# A nanobody against 5-carboxymethyl-2-hydroxymuconate isomerase

The starting design is a nanobody (VHH) that sits across a helical face of 5-carboxymethyl-2-hydroxymuconate isomerase from Roseobacteraceae.

Target sequence: MPHVVIEYAEAHLGEPAITALMQAAYEVCATSGVMQPEDVKVRAIPLRHLLLQGGAESFVHITLSLLAGRTPEQKEGHAIALRTRLTADFPDIDALSIDIRDMDPAAYKNAFGSGERGDRVLV

Starting nanobody: QVQLVESGGGLVQPGGSLRLSCAASGFSLSNADLYWVRQAPGKGPEWLSHMYLIGNRKKYTDSVKGRFTISRDNAKNTLYLQMNSLKPDDTAVYYCVALDYSQGPSLYWGQGTQVTVSS

Folding the sequences together gives this model.
């Protein structure tokens, strides 16, 4: 179950921009071939307080967490894909970074709602 | 081996037109996000236009919107940039860039082709 968490400088990315950024990140993940499109979860966290160096003001950091099992090359390729897409779509972001993290299958568990309590699928 | 080879650059007068081509080998453009990027002397790269695989969507940076058109021919495995109403500020090296998804994402750059717009 991939989780895409986007932390961003609230003062420099309005709602239309962050909505487009979330959609762009989703599209890279959905096209990548290393995760199921229907499993991808994207969320954005606005930051009011930042301390950045070198006069940087706009900021985006993406953490992609997915179940372990991809090679280092696959993770690097996906990080480069996200960076490429966001550089092309949002050239004015001063600080852009992407991190890919493995989740331990033994420590990550899901439950799926089926409408009624007691019908939940535990995996 | 993967290659992207640009052609069609050259010298043109202001107001003129050029069509750039990017021939791909070693992978299919139908599995890739496609970009045109230019770099003028002493400046950083400018990402001009792209075609995304999902939805076959096209986008253009403001400086070229309405003047440049990105397109592809999957049968010829070739990406194009039609450049109209060229200005001296369009002088740069133009690069074809492909993000190929067929074997997990991989990014490829062409060698570039020079476009010079001058009287």
């Amino acid at each position: 179950m991939p989780h895409v968490v986007i932390e961003y400088a609230e003062a420099h990315l309005g709602e239309p921009a962050i909505t487009a950024l979330m959609q762009a990140a989703y599209e890279v993940c959905a096209t990548s071939g290393v995760m199921q499109p229907e499993d991808v979860k994207v969320r954005a966290i606005p930051l009011r307080h930042l301390l950045l160096q070198g006069g940087a003001e706009s900021f985006v950091h993406i953490t992609l967490s997915l179940l372990a099992g991809r090679t280092p090359e696959q993770k690097e390729g996906h990080a480069i894909a996200l960076r490429t897409r966001l550089t092309a779509d949002f050239p004015d972001i001063d600080a852009l970074s992407i991190d890919i993290r493995d989740m331990d299958p033994a420590a990550y568990k899901n439950a799926f709602g089926s409408g009624e309590r007691g019908d939940r699928v535990l995996v | 081996q993967v290659q992207l080879v640009e052609s069609g650059g050259g010298l043109v007068q202001p107001g003129g037109s050029l069509r750039l081509s990017c021939a791909a080998s070693g992978f299919s453009l139908s599995n890739a996000d496609l970009y045109w990027v230019r770099q003028a002397p002493g400046k950083g790269p400018e990402w001009l236009s792209h075609m995304y695989l999902i939805g076959n969507r096209k986008k253009y940076t403001d400086s070229v919107k309405g003047r440049f058109t990105i397109s592809r021919d999957n049968a010829k495995n070739t990406l194009y940039l039609q450049m109209n109403s060229l200005k001296p500020d369009d002088t740069a090296v133009y690069y074809c860039v492909a993000l190929d998804y067929s074997q997990g994402p991989s990014l490829y750059w062409g060698q570039g082709t020079q476009v010079t717009v001058s009287s």

Numbering runs sequentially along each chain, without an antibody scheme. Every structure and every effect on binding here is computed, not measured.

The binder's Y35 (CDR1) and W47 (framework) lie against target T84 and A88. CDR2 meets the target's charged E27, R85 and D89, while CDR3 covers its T31, S32, G77, I80 and A81. Each variant is made from, and compared with, the best design so far, called the template.

## Y52K and P105E

Binder Y52 in CDR2 hydrogen-bonds to target R85 and D89, and P105 in CDR3 touches target S32, G77 and A81. Consider Y52K with P105E. Does the pair raise, lower, or preserve predicted binding?

Result: It lowers it sharply, and the binder can no longer be placed reliably. Lysine may be repelled by target R85, and glutamate may suit the proline's snug site poorly, but the two effects cannot be separated.

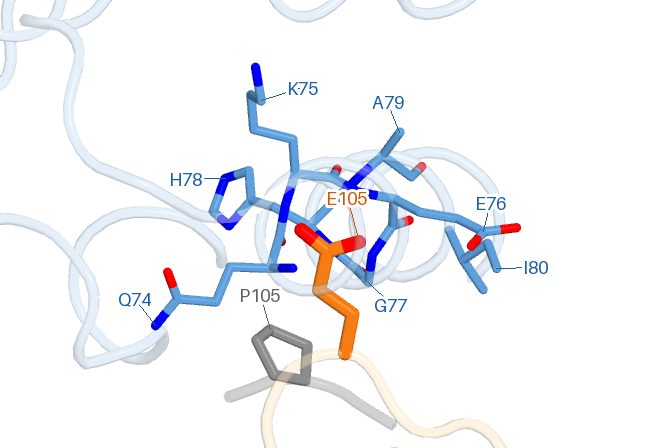
P105E laid onto the template's pose near target G77, H78 and I80, with the old side chain gray, the new one orange and target residues blue. The close-ups each come from a single predicted structure, whose polar contacts are dashed; the text counts only contacts that most of the models share.

## K58I, G104S and L107D

Binder K58 in CDR2 has no lasting target contact. In CDR3, G104 grazes target S32 and L107 rests on target I80. Do K58I, G104S and L107D weaken or strengthen the modelled grip?

Result: They weaken it greatly, leaving the new contacts uncertain. A carboxylate facing the target's hydrophobic I80 is a plausible cause, though the other replacements may contribute.

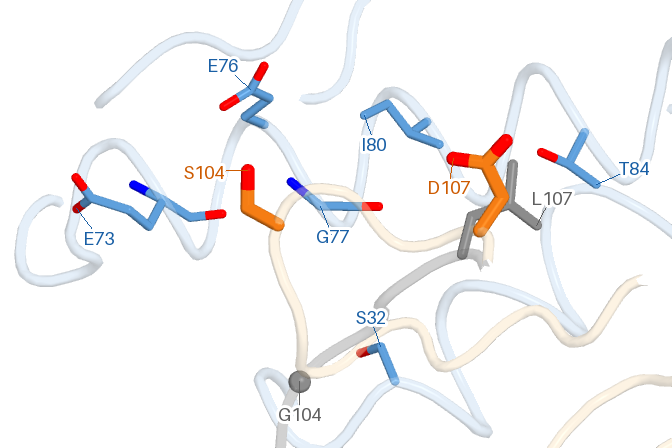
L107D and G104S overlaid on the template's pose, with target S32, G77 and I80.

## Y35N

Binder Y35 in CDR1 lies against target T84 and A88. Does Y35N compromise predicted binding relative to the template?

Result: Yes, severely, and no dependable binding position emerges. Asparagine is probably too short and polar to cover the helix surface that tyrosine reaches.

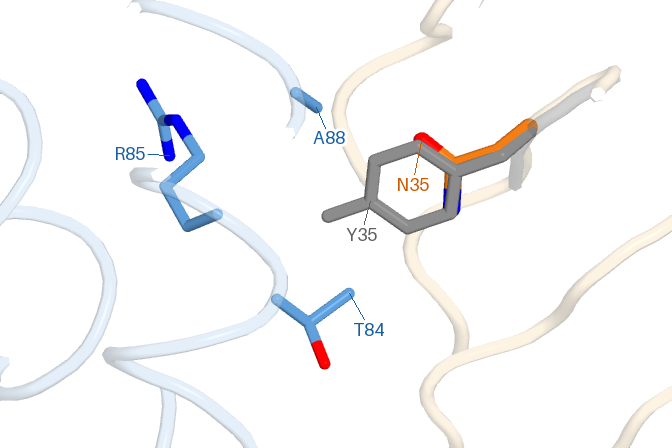
Y35N overlaid on the template's pose, with target T84, R85 and A88.

## Y52W and L107P

Binder Y52 hydrogen-bonds to target R85 and D89, while L107 touches target I80. Consider Y52W with L107P. Does predicted binding rise, fall, or hold?

Result: It falls steeply, and the binder's placement becomes uncertain. Tryptophan lacks tyrosine's hydroxyl, and proline may distort CDR3. Either could be responsible.

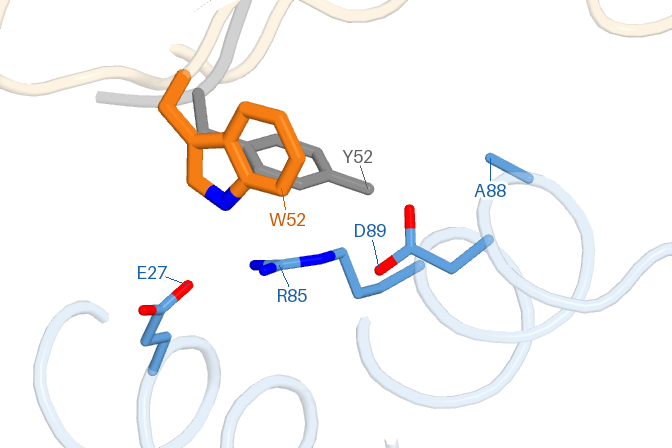
Y52W overlaid on the template's pose, with target E27, R85 and D89.

## I54S, Y101M and L107F

Binder I54 in CDR2 touches target E27. In CDR3, Y101 meets target T31 and S32, and L107 meets target I80. Do I54S, Y101M and L107F loosen or tighten the modelled grip?

Result: They loosen it greatly, with no trustworthy arrangement to inspect. Reshaping these side chains together may spoil the fit, even though methionine and phenylalanine are hydrophobic.

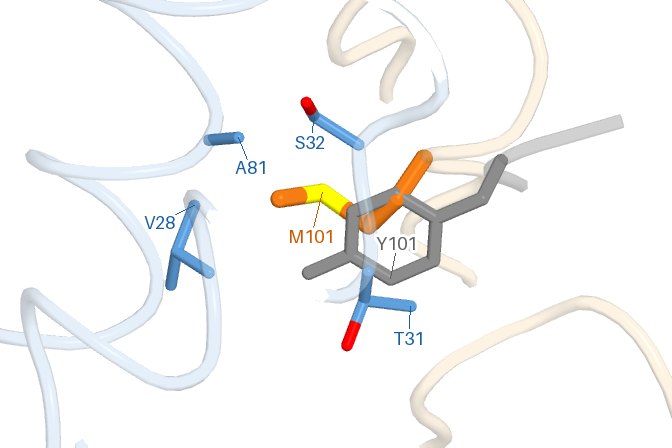
Y101M overlaid on the template's pose, with target V28, T31, S32 and A81.

## L99V and P105D

Binder L99 and P105, both in CDR3, touch target A81, and the proline also reaches target S32 and G77. Do L99V and P105D compromise computed binding?

Result: Yes, by a wide margin, and the interface is left unresolved. Valine may fall short of target A81, while aspartate would bring a charge that is costly to bury.

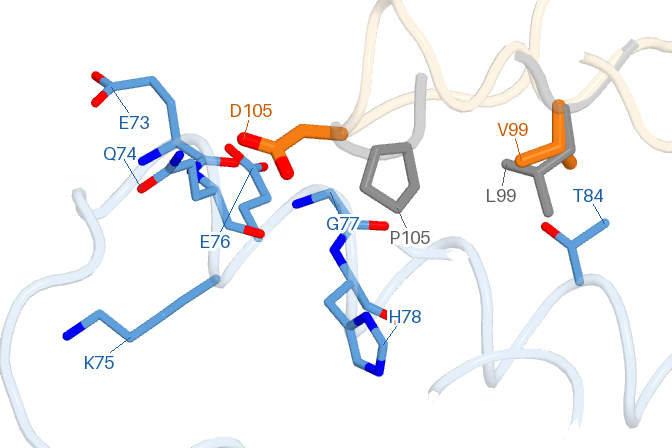
P105D and L99V overlaid on the template's pose, with target G77, H78 and T84.

## Y52R, Y101R and P105H

Binder Y52 engages target R85 and D89, Y101 covers target T31 and S32, and P105 adjoins target S32, G77 and A81. Consider Y52R, Y101R and P105H. Do they raise, lower, or preserve predicted binding?

Result: They lower it drastically, and no convincing complex appears. Repulsion from target R85 is possible, as is crowding where large polar groups face small target residues.

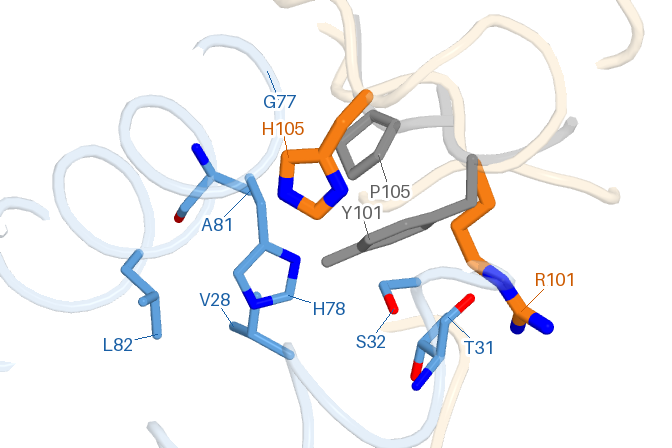
P105H and Y101R overlaid on the template's pose, with target T31, S32, G77 and A81.

## L99F and Y101R

Binder L99 rests on target A81, and Y101 on target T31 and S32. Do L99F and Y101R weaken or strengthen the modelled grip?

Result: They weaken it severely, so that new contacts cannot be assigned. Phenylalanine may be too bulky here, or arginine may be unsuited to an uncharged patch.

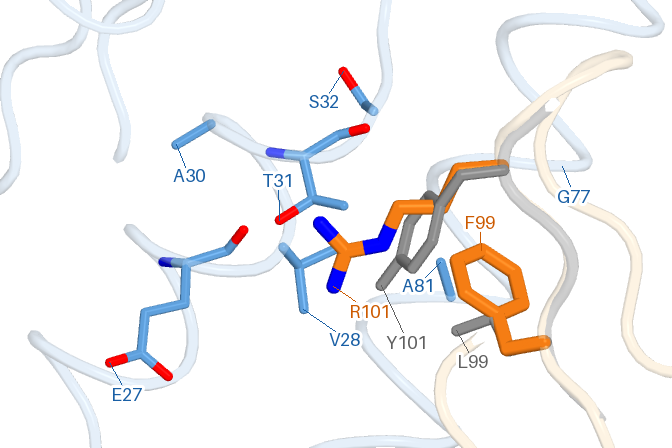
Y101R and L99F overlaid on the template's pose, with target T31, S32 and A81.

## R57I, Y101V and L107S

Binder R57 in CDR2 forms a salt bridge with target E27, though it also lies near the target's positive R85. Binder Y101 touches target T31 and S32, and L107 touches target I80. Do R57I, Y101V and L107S compromise predicted binding?

Result: Yes, heavily, and the binder has no well-defined position. Isoleucine cannot form the salt bridge and both CDR3 side chains shrink, so the loss may be shared.

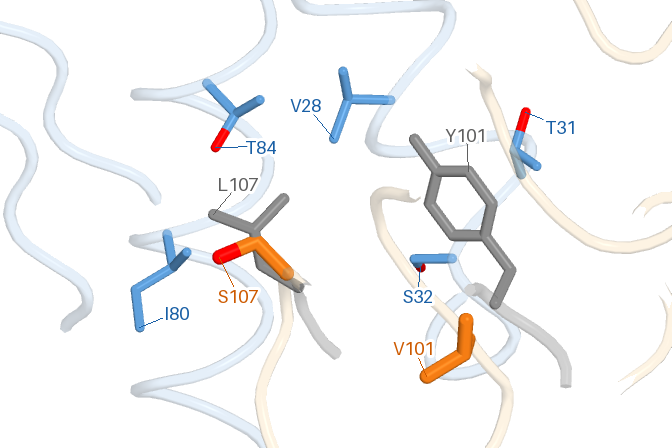
Y101V and L107S overlaid on the template's pose, with target T31, S32 and I80.

## I54Y

Binder I54 in CDR2 leans on target E27. Consider I54Y. Does it raise, lower, or preserve predicted binding?

Result: It raises it, and I54Y joins the template. The tyrosine keeps target E27 and adds Y26 and A30, probably because its broad ring covers more of the helix.

Elsewhere, binder H50 now touches target A88, and binder K59 forms a salt bridge with target D89 while approaching the like-charged R85. Binder P105 loses target S32. These shifts may also affect the outcome.

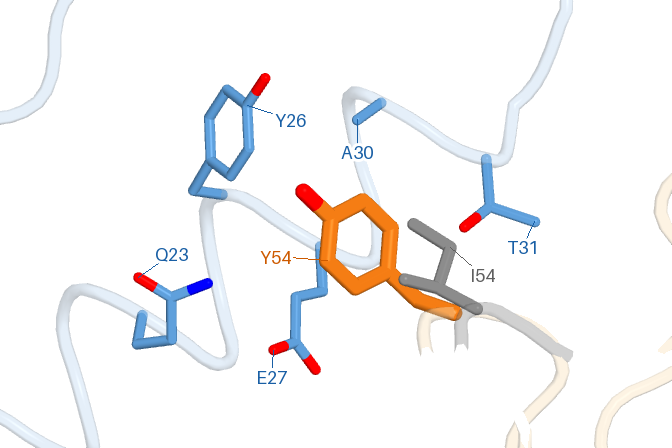
I54Y with target Y26, E27 and A30.

## S30R, K58T and Y101F

Binder S30 in CDR1 and K58 in CDR2 make no persistent target contact, while Y101 lies on target T31 and S32. Do S30R, K58T and Y101F weaken or strengthen the modelled grip?

Result: They strengthen it, and all three enter the template. Binder F101 keeps the same partners, and R30 and T58 still do not engage the target. Dropping the hydroxyl may make the ring easier to bury, but the contacts do not explain the gain or single out a replacement.

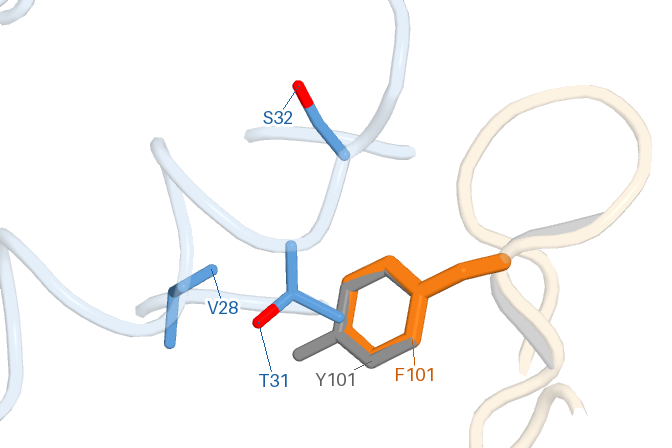
Y101F with target V28, T31 and S32.

## K59V and G104A

Binder K59 in CDR2 forms a salt bridge with target D89, and G104 in CDR3 has no stable target partner. Do K59V and G104A compromise predicted binding relative to the template?

Result: No, they improve it, and both are carried forward. Binder V59 gives up the salt bridge, A104 touches target Q74, and F101 additionally reaches target V28 and A81. Closer CDR3 packing may outweigh the lost charge pair, although neither replacement is tested alone.

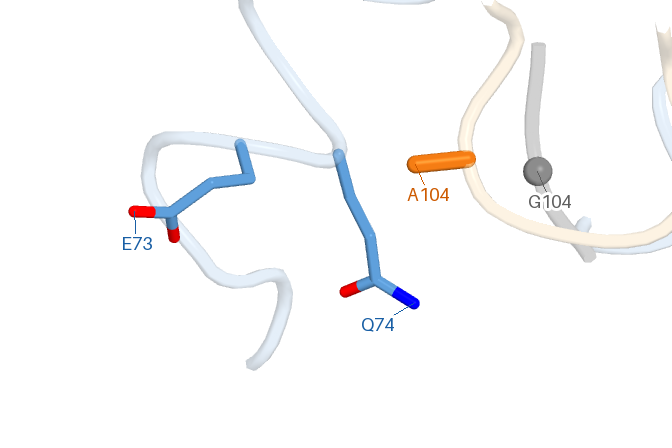
G104A with target E73 and Q74.

## L53R and P105F

In this template, binder L53 in CDR2 touches target T31, and P105 nestles against target G77, H78 and A81. Consider L53R with P105F. Does computed binding rise, fall, or hold?

Result: It falls a long way, and the binding geometry becomes doubtful. Phenylalanine may overfill the proline's site, and arginine puts a charge where a nonpolar contact was.

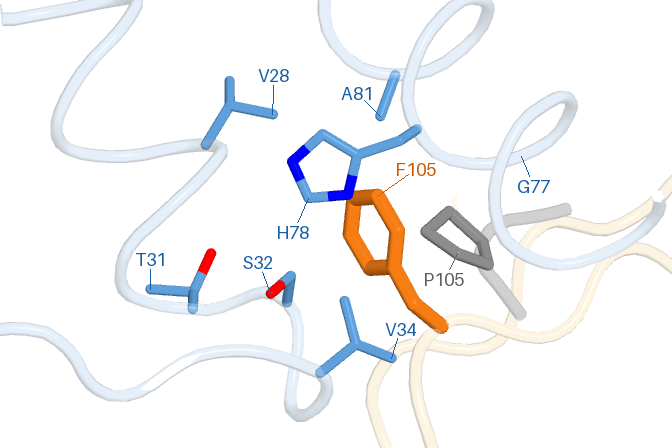
P105F with target S32, G77, H78 and A81.

## Y35F

Binder Y35 still rests against target T84 and A88. Does Y35F, which removes only the hydroxyl, weaken or strengthen the modelled grip?

Result: It weakens it greatly, leaving no reliable placement. Together with Y35N, this suggests that the site needs both the ring and its hydroxyl. The tyrosine shows no hydrogen bond to the target, so the contacts leave the hydroxyl's role unexplained.

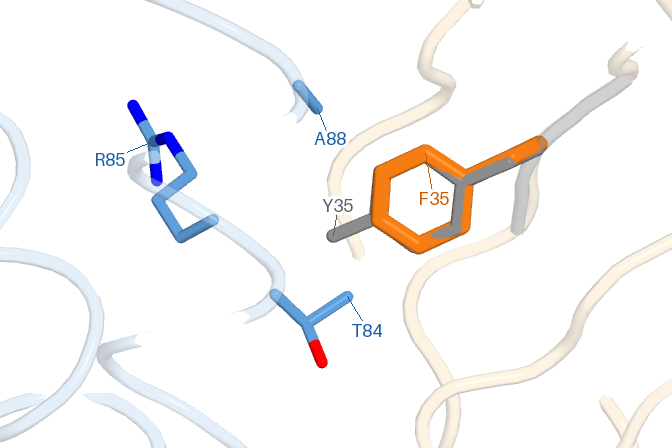
Y35F overlaid on the template's pose, with target T84, R85 and A88.

## Y52W, L53P and P105T

Binder Y52 lies against target R85 and hydrogen-bonds to D89. Binder L53 meets target T31, and P105 meets target G77, H78 and A81. Do Y52W, L53P and P105T compromise predicted binding?

Result: Yes, severely, and how the binder sits is unclear. The hydrogen bond may be lost, and adding one proline while removing another could reshape both loops.

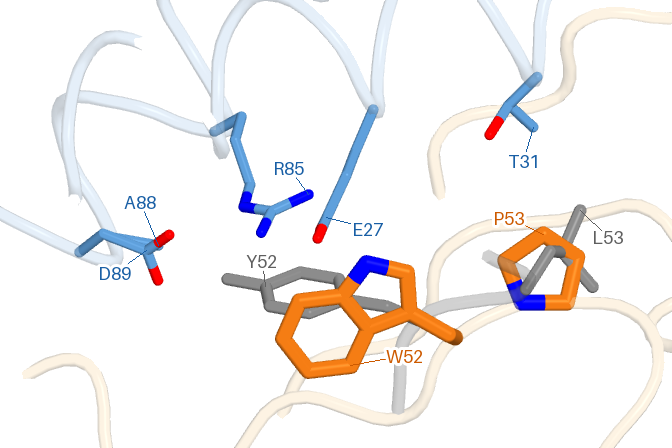
Y52W and L53P overlaid on the template's pose, with target T31, R85 and D89.

## F101I

Binder F101 in CDR3 spans target V28, T31, S32 and A81. Consider F101I. Does it raise, lower, or preserve predicted binding?

Result: It lowers it, so the template keeps F101. Isoleucine retains only target T31, which suggests that it cannot match the ring's reach.

Target T31 also trades binder L53 for Y54, while binder Q103 gains a contact with target V34 and a backbone hydrogen bond to H78. These additions apparently do not compensate.

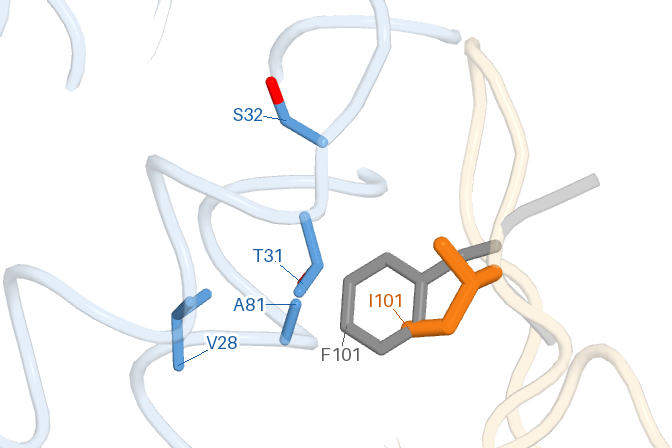
F101I with target V28, T31, S32 and A81.

## What does this target want from a binder?

The best design carries S30R, I54Y, K58T, K59V, Y101F and G104A. It is predicted to bind far better than the start, with a confidently modelled interface.

Final nanobody: QVQLVESGGGLVQPGGSLRLSCAASGFSLRNADLYWVRQAPGKGPEWLSHMYLYGNRTVYTDSVKGRFTISRDNAKNTLYLQMNSLKPDDTAVYYCVALDFSQAPSLYWGQGTQVTVSS

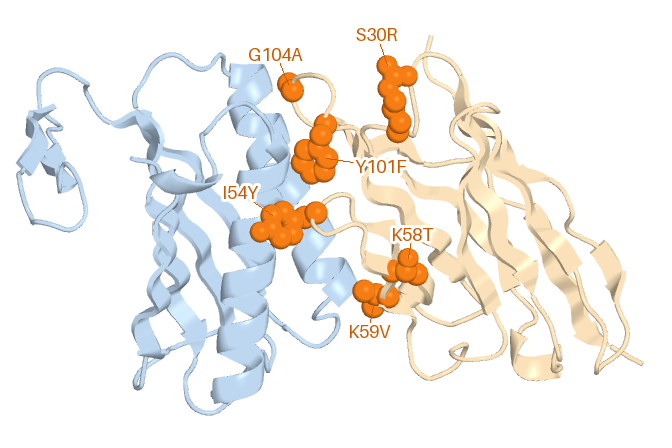
The whole final complex, with the target pale blue, the binder pale orange and side chains that differ from the start as orange spheres.

The predictions favor aromatic rings laid against the target's helices. Single replacements give the clearest support: binder Y35 over target T84 and A88, binder Y54 over target Y26, E27 and A30, and binder F101 across target V28, T31, S32 and A81.

The favored design also keeps binder Y52 hydrogen-bonded to target D89 and binder R57 paired with target E27. Its nonpolar L99, A104, P105 and L107 follow the target helix from Q74 to A81. These positions change only in combinations, so their individual needs are less certain, and binder W47 and H50 touch the target but are never varied.

The predictions disfavor removing even the hydroxyl from binder Y35, trading the ring at 101 for isoleucine, and combinations that replace Y52 or P105 or put charges at binder positions 101, 105 or 107.